The target was a HEAT repeat domain-containing protein from Thermotogae.

Target sequence: MEREELINRIVEEKGVEAAPVLLSLLVSEDSETAQICFDALIQMGKDVVPFLIEKMRSEDIDPVSRLYLADLAGEIGDIRAVTHLYELLSKYSDERSQIVIYEALARLGEGEKVVDVLALMLEENYDAELQDQLIMALSNTDSSVAVKALAGFYGNKLADKSAKAFALEGIHSILARRHELKNYLLSLHNGKEIAERLYQWQKEI

Starting minibinder sequence: MMTIDEALKRLGIEGEDFKKAKEVAEKKAKKNGITEEELVEKYLKQLPAEKYSLSQVIVIIKVFLPFPN

The two are predicted to dock like this:
Amino acid sequence: MEREELINRIVEEKGVEAAPVLLSLLVSEDSETAQICFDALIQMGKDVVPFLIEKMRSEDIDPVSRLYLADLAGEIGDIRAVTHLYELLSKYSDERSQIVIYEALARLGEGEKVVDVLALMLEENYDAELQDQLIMALSNTDSSVAVKALAGFYGNKLADKSAKAFALEGIHSILARRHELKNYLLSLHNGKEIAERLYQWQKEI
Amino acid sequence: MMTIDEALKRLGIEGEDFKKAKEVAEKKAKKNGITEEELVEKYLKQLPAEKYSLSQVIVIIKVFLPFPN
């Protein structure tokens, strides 16, 4: 059986009533099982969010597993999760965990409120894995502040080449959703260079 | 009548995975007040005879059977 066919059958045959079981499996099973449950819950959509919020607030799951729930909340896109994500954020002191929650908040329309912290973190971090996470989170803020931060990172001669390419993709993604920010990009000191790189990338597609 | 053992082997589950899958199926049937035969007939027998991962089988058993767990 194809993985996608299994997911479709879960959604069609069980529907939202399966959400508590799927959430339990998501936080307690291996990565393959968790991913099947994650994708099924996303496909069910906003109707699972009350169950998700209840599970996210539960005391009987580990901190790493709770971040899977934060990621899920961001993917589903229901604003009912926003206040609970801010509450959850206060329970983590490490940047790696906080970035997961910030990205979820950005996907839920909170980008302008979280973008300044994300931009500062990117400026201060030299860890390649954290840089990739921060670039992704900034890309989801749809903010001119993120465009500036990503452009600055792209121009940093000390930054890893693959991370700079990822920053370029992040700017492209923001511009795809907020076309009006193209003029803002062009106003940055390296904005014309970046715009030319994005133009060449599109011609290769 | 297909047994749980036959159903799991038909799905390509072997070794330690077989022990785990069988344990999960037996517990789920007991908790739901159904026989192992009912679990097989309702869900496992109707699956194509092909290789499944343990994760797929666990999801099938735990999600497709009625509540409670």

All structures here were computer models, and every effect on binding was predicted from them rather than measured.

The first candidate changed binder Glu50 to Tyr and Ser55 to Trp. Glu50, in a loop, had hydrogen-bonded to the backbone of target Met1, while Ser55, on helix 4, had hydrogen-bonded to target Asp30 and Thr33 and rested against Glu32. The pair was predicted to diminish binding and was dropped. No reliable bound arrangement emerged, perhaps because tryptophan could not fit where serine had been.

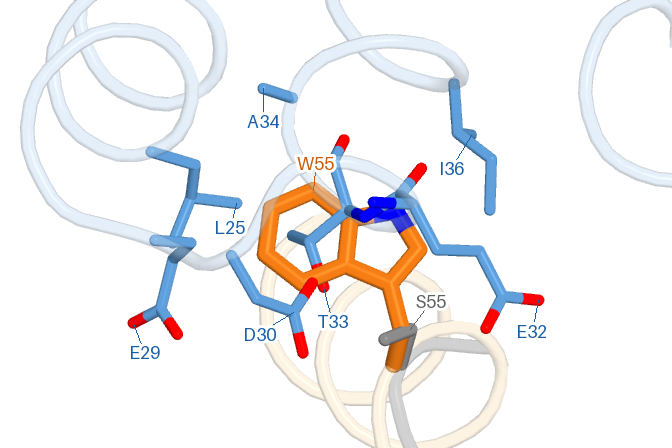
Ser55 to Trp overlaid on the parent's pose near target Asp30, Glu32 and Thr33, with the old side chain gray, the new one orange and target residues blue. These views use one predicted model apiece and draw its polar contacts as dashes; the description keeps to bonds found in a majority of the models.

Next, Ser55 to Thr was tried alone at that same site against target Asp30, Glu32 and Thr33. This too was predicted to diminish binding, so the starting design remained the parent sequence. The binder's placement was uncertain. Threonine keeps the hydroxyl but adds a methyl branch and is less suited to helices than many residues, so crowding or local strain seemed plausible.

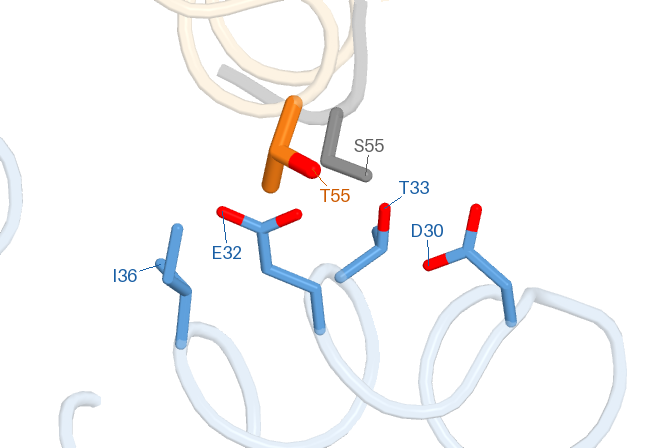
Ser55 to Thr beside target Asp30, Glu32, Thr33 and Ile36.

Phe67 to Leu altered a binder loop residue that had no lasting contact with the target. Predicted binding was essentially unchanged, and phenylalanine stayed. Leucine found no regular partner either, which probably explained the indifference.

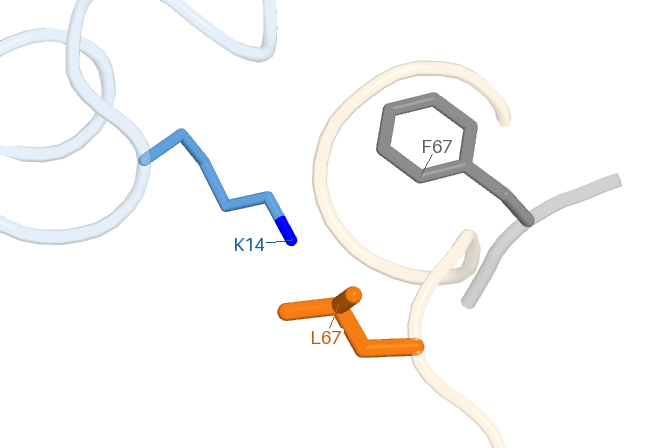
Phe67 to Leu near target Lys14, with the parent overlaid on the new pose.

On binder helix 4, Gln56 to Leu was paired with Val59 to Ile. Gln56 had hydrogen-bonded to the backbone of target Met1 and touched Leu6, while Val59 had lain against target Leu6 and Ile36. Together they were predicted to diminish binding, and neither was kept. The complex could not be modelled with confidence, leaving the lost polar group and the extra bulk as possible causes.

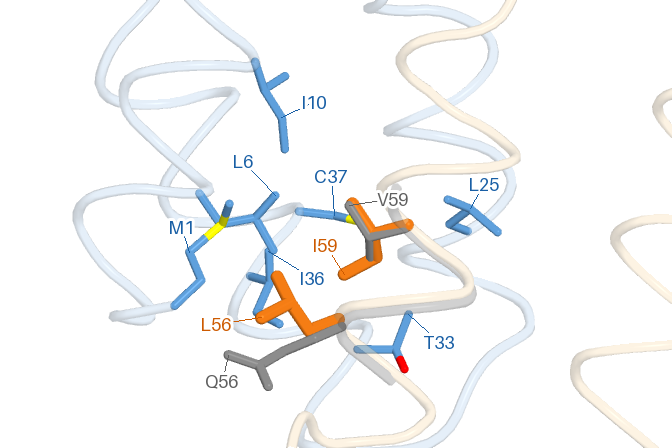
Gln56 to Leu and Val59 to Ile overlaid on the parent's pose near target Met1, Leu6 and Ile36.

Gln46 to Pro changed a binder loop position with no consistent target contact. It was predicted to boost binding and entered the parent sequence. Proline made no steady contact either, so the interface did not explain the gain. Its ring restricts the backbone and may have steadied the loop.

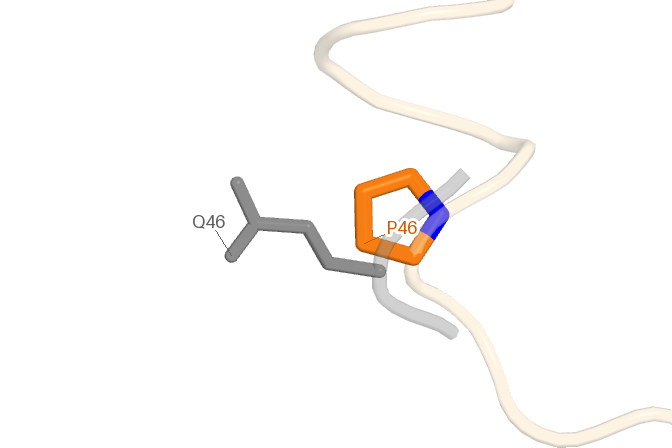
Gln46 to Pro, with no target residue close enough to be drawn.

The following candidate combined Ser53 to Asn with Ser55 to Met. Loop residue Ser53 had only grazed target Glu32, whereas Ser55 now had hydrogen bonds to target Asp30, Glu32 and Thr33. The combination was predicted to diminish binding sharply and was discarded. It gave no dependable pose, possibly because methionine was too long for serine's close-fitting site.

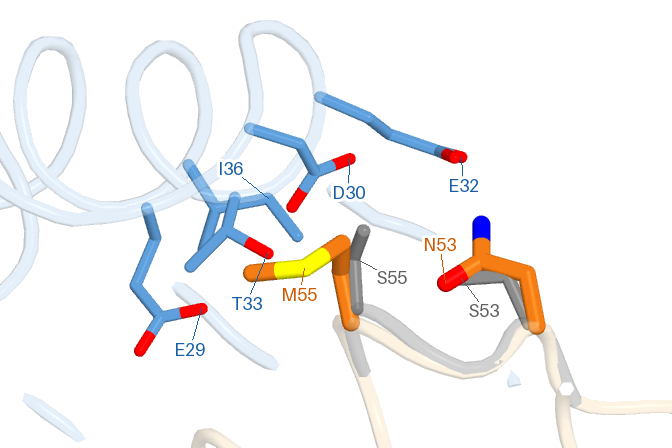
Ser53 to Asn and Ser55 to Met overlaid on the parent's pose near target Asp30, Glu32 and Thr33.

Ser55 to Ala then came with Lys62 to Phe, both on binder helix 4. Ser55 had held those same hydrogen bonds, and Lys62 had leaned on target Leu25 while forming a salt bridge with Glu29. These changes were predicted to boost binding, and both were carried forward. Ala55 still nestled against target Glu32 and Thr33, and Phe62 against Leu25, although the polar links were gone. Alanine's small size and preference for helices may have helped, as may a nonpolar partner for Leu25, but their effects were not separated.

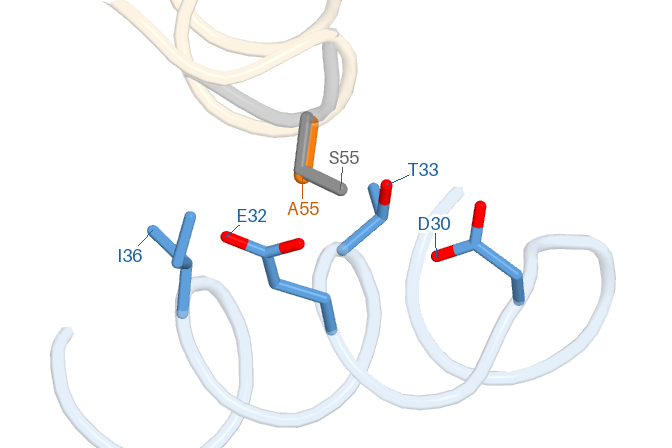
Ser55 to Ala beside target Asp30, Glu32, Thr33 and Ile36.

Ser53 to Thr replaced a binder residue that, in this parent sequence, hydrogen-bonded to target Glu32. The prediction hardly moved, so serine remained. Threonine preserved the bond and also pressed against Glu32, suggesting that its methyl group was tolerated but added little.

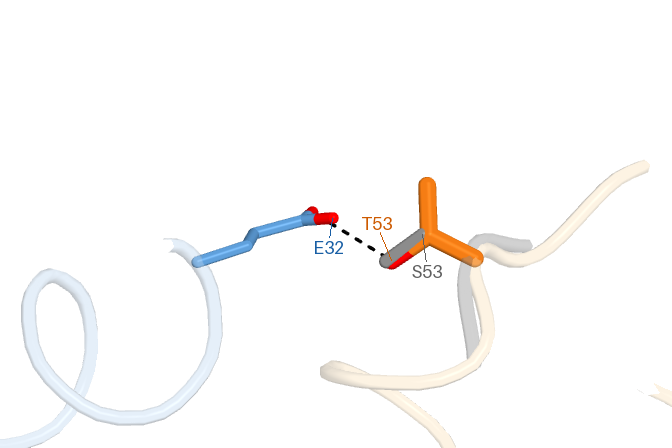
Ser53 to Thr beside target Glu32.

Another candidate joined Ala55 to Lys with Phe62 to Tyr. Ala55 had sat against target Glu32 and Thr33, and Phe62 against target Leu25. Binding was predicted to diminish greatly, and the parent sequence stood. No trustworthy pose was found. Despite the acidic target residues nearby, lysine may have been too large, or tyrosine's hydroxyl may have suited the nonpolar patch poorly.

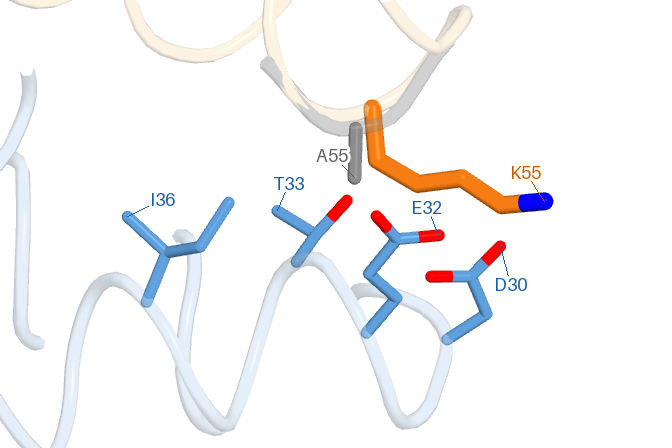
Ala55 to Lys near target Asp30, Glu32 and Thr33.

Gln56 to Met was tested alongside Phe67 to Leu. By now Gln56 touched only target Leu6, and Phe67 still lacked a stable contact. With predicted binding about level, neither was adopted. Met56 reached target Met1 as well as Leu6, while Leu67 stayed unengaged, so the added contact apparently counted for little here.

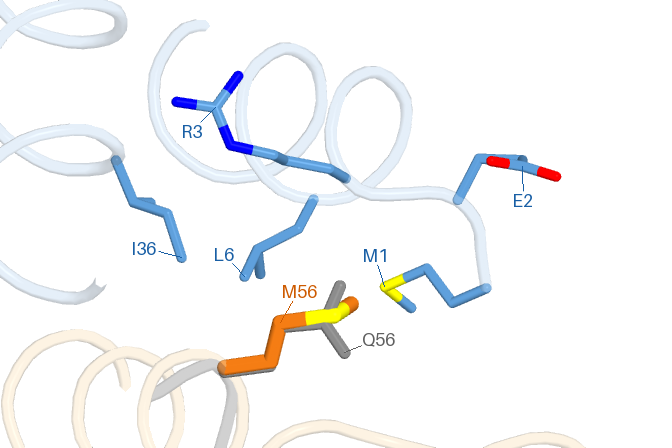
Gln56 to Met near target Met1, Arg3 and Leu6.

Glu50 to Tyr returned on its own, at a binder loop position then just brushing target Glu2. It was predicted to diminish binding severely and was set aside. The binder could no longer be placed reliably, which so faint a contact did not explain. Glutamate's charge may have suited the target's nearby amino terminus, or the aromatic ring may have disturbed the loop.

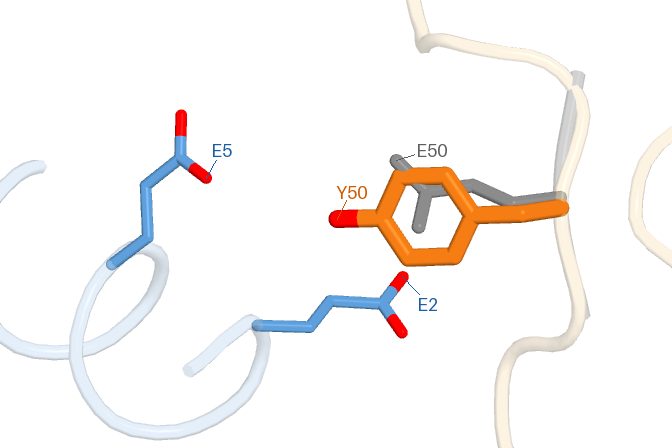
Glu50 to Tyr overlaid on the parent's pose near target Glu2 and Glu5.

Gln56 to Met was next combined with Leu65 to Val on binder helix 4. Gln56 had rested on target Leu6, and Leu65 had no persistent target partner. This pairing was predicted to boost binding and became the parent sequence. Met56 spread across target Met1, Arg3 and Leu6, as a flexible nonpolar side chain can, while Val65 made no steady contact. Since methionine had brought no gain in its earlier pairing, valine may have helped indirectly, though it was never tested alone.

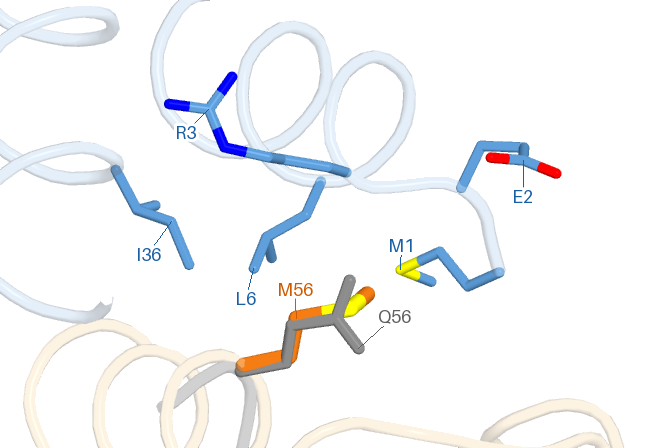
Gln56 to Met among target Met1, Glu2, Arg3 and Leu6.

One candidate carried Lys27 to Glu, Phe62 to Val, Pro66 to Thr and Phe67 to Leu. Binder Lys27, on helix 2, and Pro66, on helix 4, had lacked regular target contacts. Phe62 had touched target Leu25, and Phe67 now touched target Val21. The set was predicted to boost binding, and all four were retained.

Val62 kept the contact with target Leu25, and Thr66 met Val21. Leu67 settled against target Lys14 and Ala18, its backbone hydrogen-bonding to Lys14. Elsewhere, binder Lys20 gained a salt bridge with target Glu29, and binder Phe64 lost touch with target Glu13. The end of helix 4 may have seated better, but no single change could be credited.

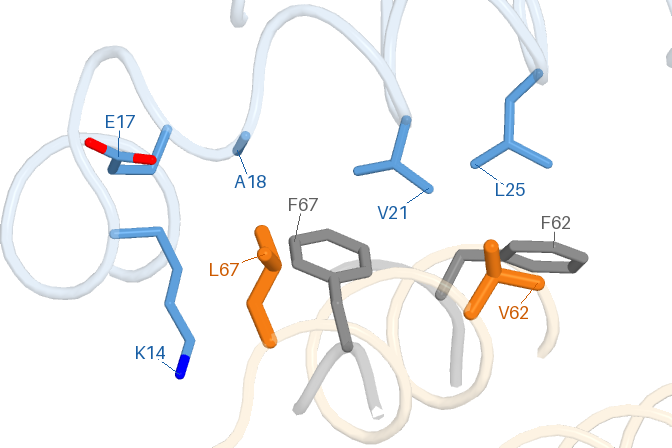
Phe62 to Val and Phe67 to Leu near target Lys14, Ala18, Val21 and Leu25, with the parent overlaid on the new pose.

Leu11 to Tyr was then coupled with Leu67 to Phe. Leu11, on binder helix 1, had no sustained target contact, while Leu67 had engaged target Lys14 and Ala18. Predicted to diminish binding markedly, the pair was dropped. Phe67 kept leucine's contacts and added target Glu17 and Val21, but binder Thr66 lost Val21 and binder Lys20 lost its salt bridge. The ring may have displaced Thr66, or Tyr11, which found no target partner, may have strained the binder's fold.

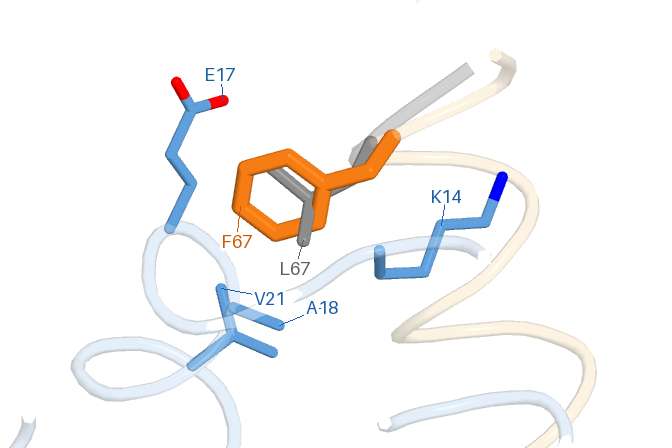
Leu67 to Phe beside target Lys14, Glu17, Ala18 and Val21.

Pro68 to Tyr altered the binder's tail, where proline had lightly touched target Lys14. This single change was predicted to diminish binding strongly, so proline stayed. The modelled placement was too uncertain to interpret, but proline's rigidity may have helped to position its neighbor Leu67.

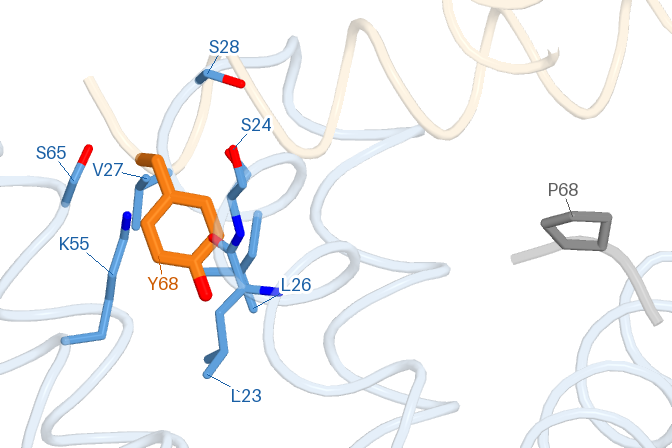
Pro68 to Tyr overlaid on the parent's pose, with target Leu23, Ser24, Leu26 and Val27.

Back on binder helix 4, Ala55 to Glu accompanied Val59 to Met. Ala55 had contacted target Glu32 and Thr33, and Val59 target Leu6 and Ile36. Binding was predicted to diminish substantially, and both were rejected. Yet the contacts had broadened: Glu55 added target Ile36, Met59 added Thr33 and Cys37, and binder Met56 and Leu67 reached target Glu2 and Val21, respectively. Binder Lys20, however, lost its salt bridge. Crowding, or repulsion between Glu55 and the target's acidic residues, probably outweighed the extra packing.

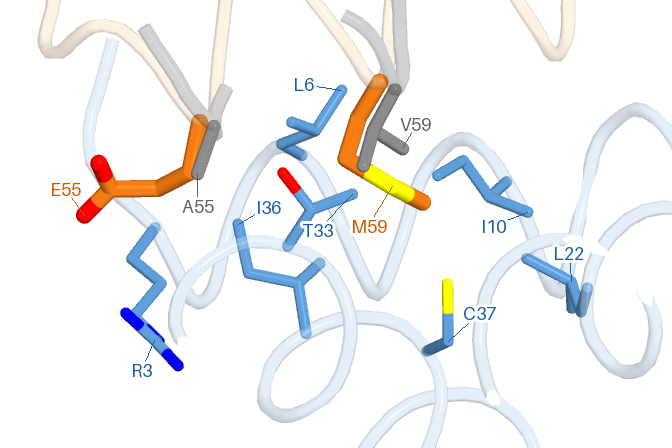
Ala55 to Glu and Val59 to Met near target Leu6, Thr33, Ile36 and Cys37.

A further candidate brought together Tyr52 to Thr, Ala55 to Arg, Val59 to Leu and Val63 to Ile. Loop residue Tyr52 had lain on target Met1. Along helix 4, Ala55 had met target Glu32 and Thr33, Val59 target Leu6 and Ile36, and Val63 target Ile10. The group was predicted to diminish binding steeply and was not kept. No convincing complex formed in the model, perhaps because larger side chains along one face held the helix away from the target.

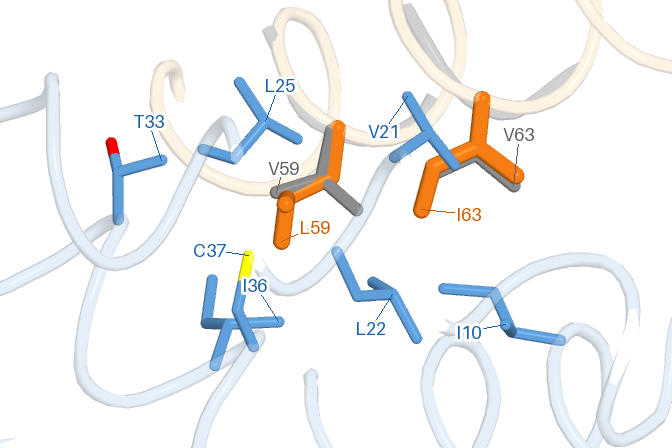
Val59 to Leu and Val63 to Ile overlaid on the parent's pose near target Ile10, Leu22 and Ile36.

The best design overall therefore carried Lys27 to Glu, Gln46 to Pro, Ser55 to Ala, Gln56 to Met, Lys62 to Val, Leu65 to Val, Pro66 to Thr and Phe67 to Leu. Together these were predicted to boost binding greatly over the start, with a confidently modelled interface.

Final minibinder sequence: MMTIDEALKRLGIEGEDFKKAKEVAEEKAKKNGITEEELVEKYLKPLPAEKYSLAMVIVIIVVFVTLPN

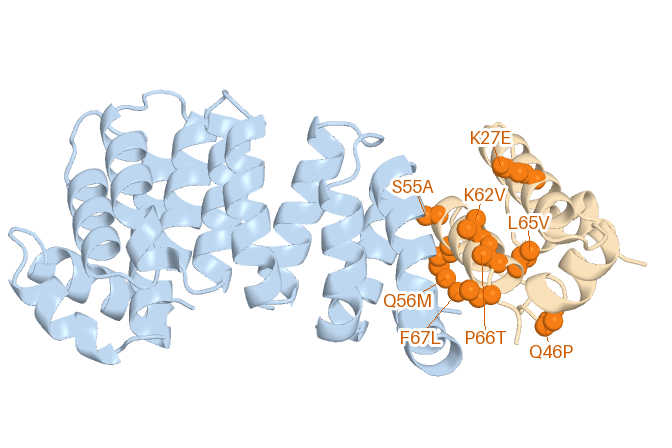
The final complex, with the target pale blue, the binder pale orange and side chains that differ from the start as orange spheres.

Against this target, the predictions favored a largely nonpolar face on binder helix 4. Met56, Val59 and Ile60 gathered around target Leu6, Val63 and Phe64 covered target Ile10, and valine or phenylalanine at binder position 62 met target Leu25. Binder position 55 appeared to need a very small side chain, and position 59 a compact one such as valine. At one end, binder Thr66 and Leu67 covered target Val21, Ala18 and Lys14, and at the other, binder Glu50 and Tyr52 engaged target Met1. Polar links from binder Ser53 to target Glu32 and from binder Lys20 to target Glu29 completed the interface, with proline preferred at binder positions 46 and 68.

The predictions argued against tyrosine at binder position 50 or 68, anything larger than serine at 55, and enlarging Val59, although that was tried only alongside other changes. They favored a close fit over added bulk, even when the bulk touched more of the target.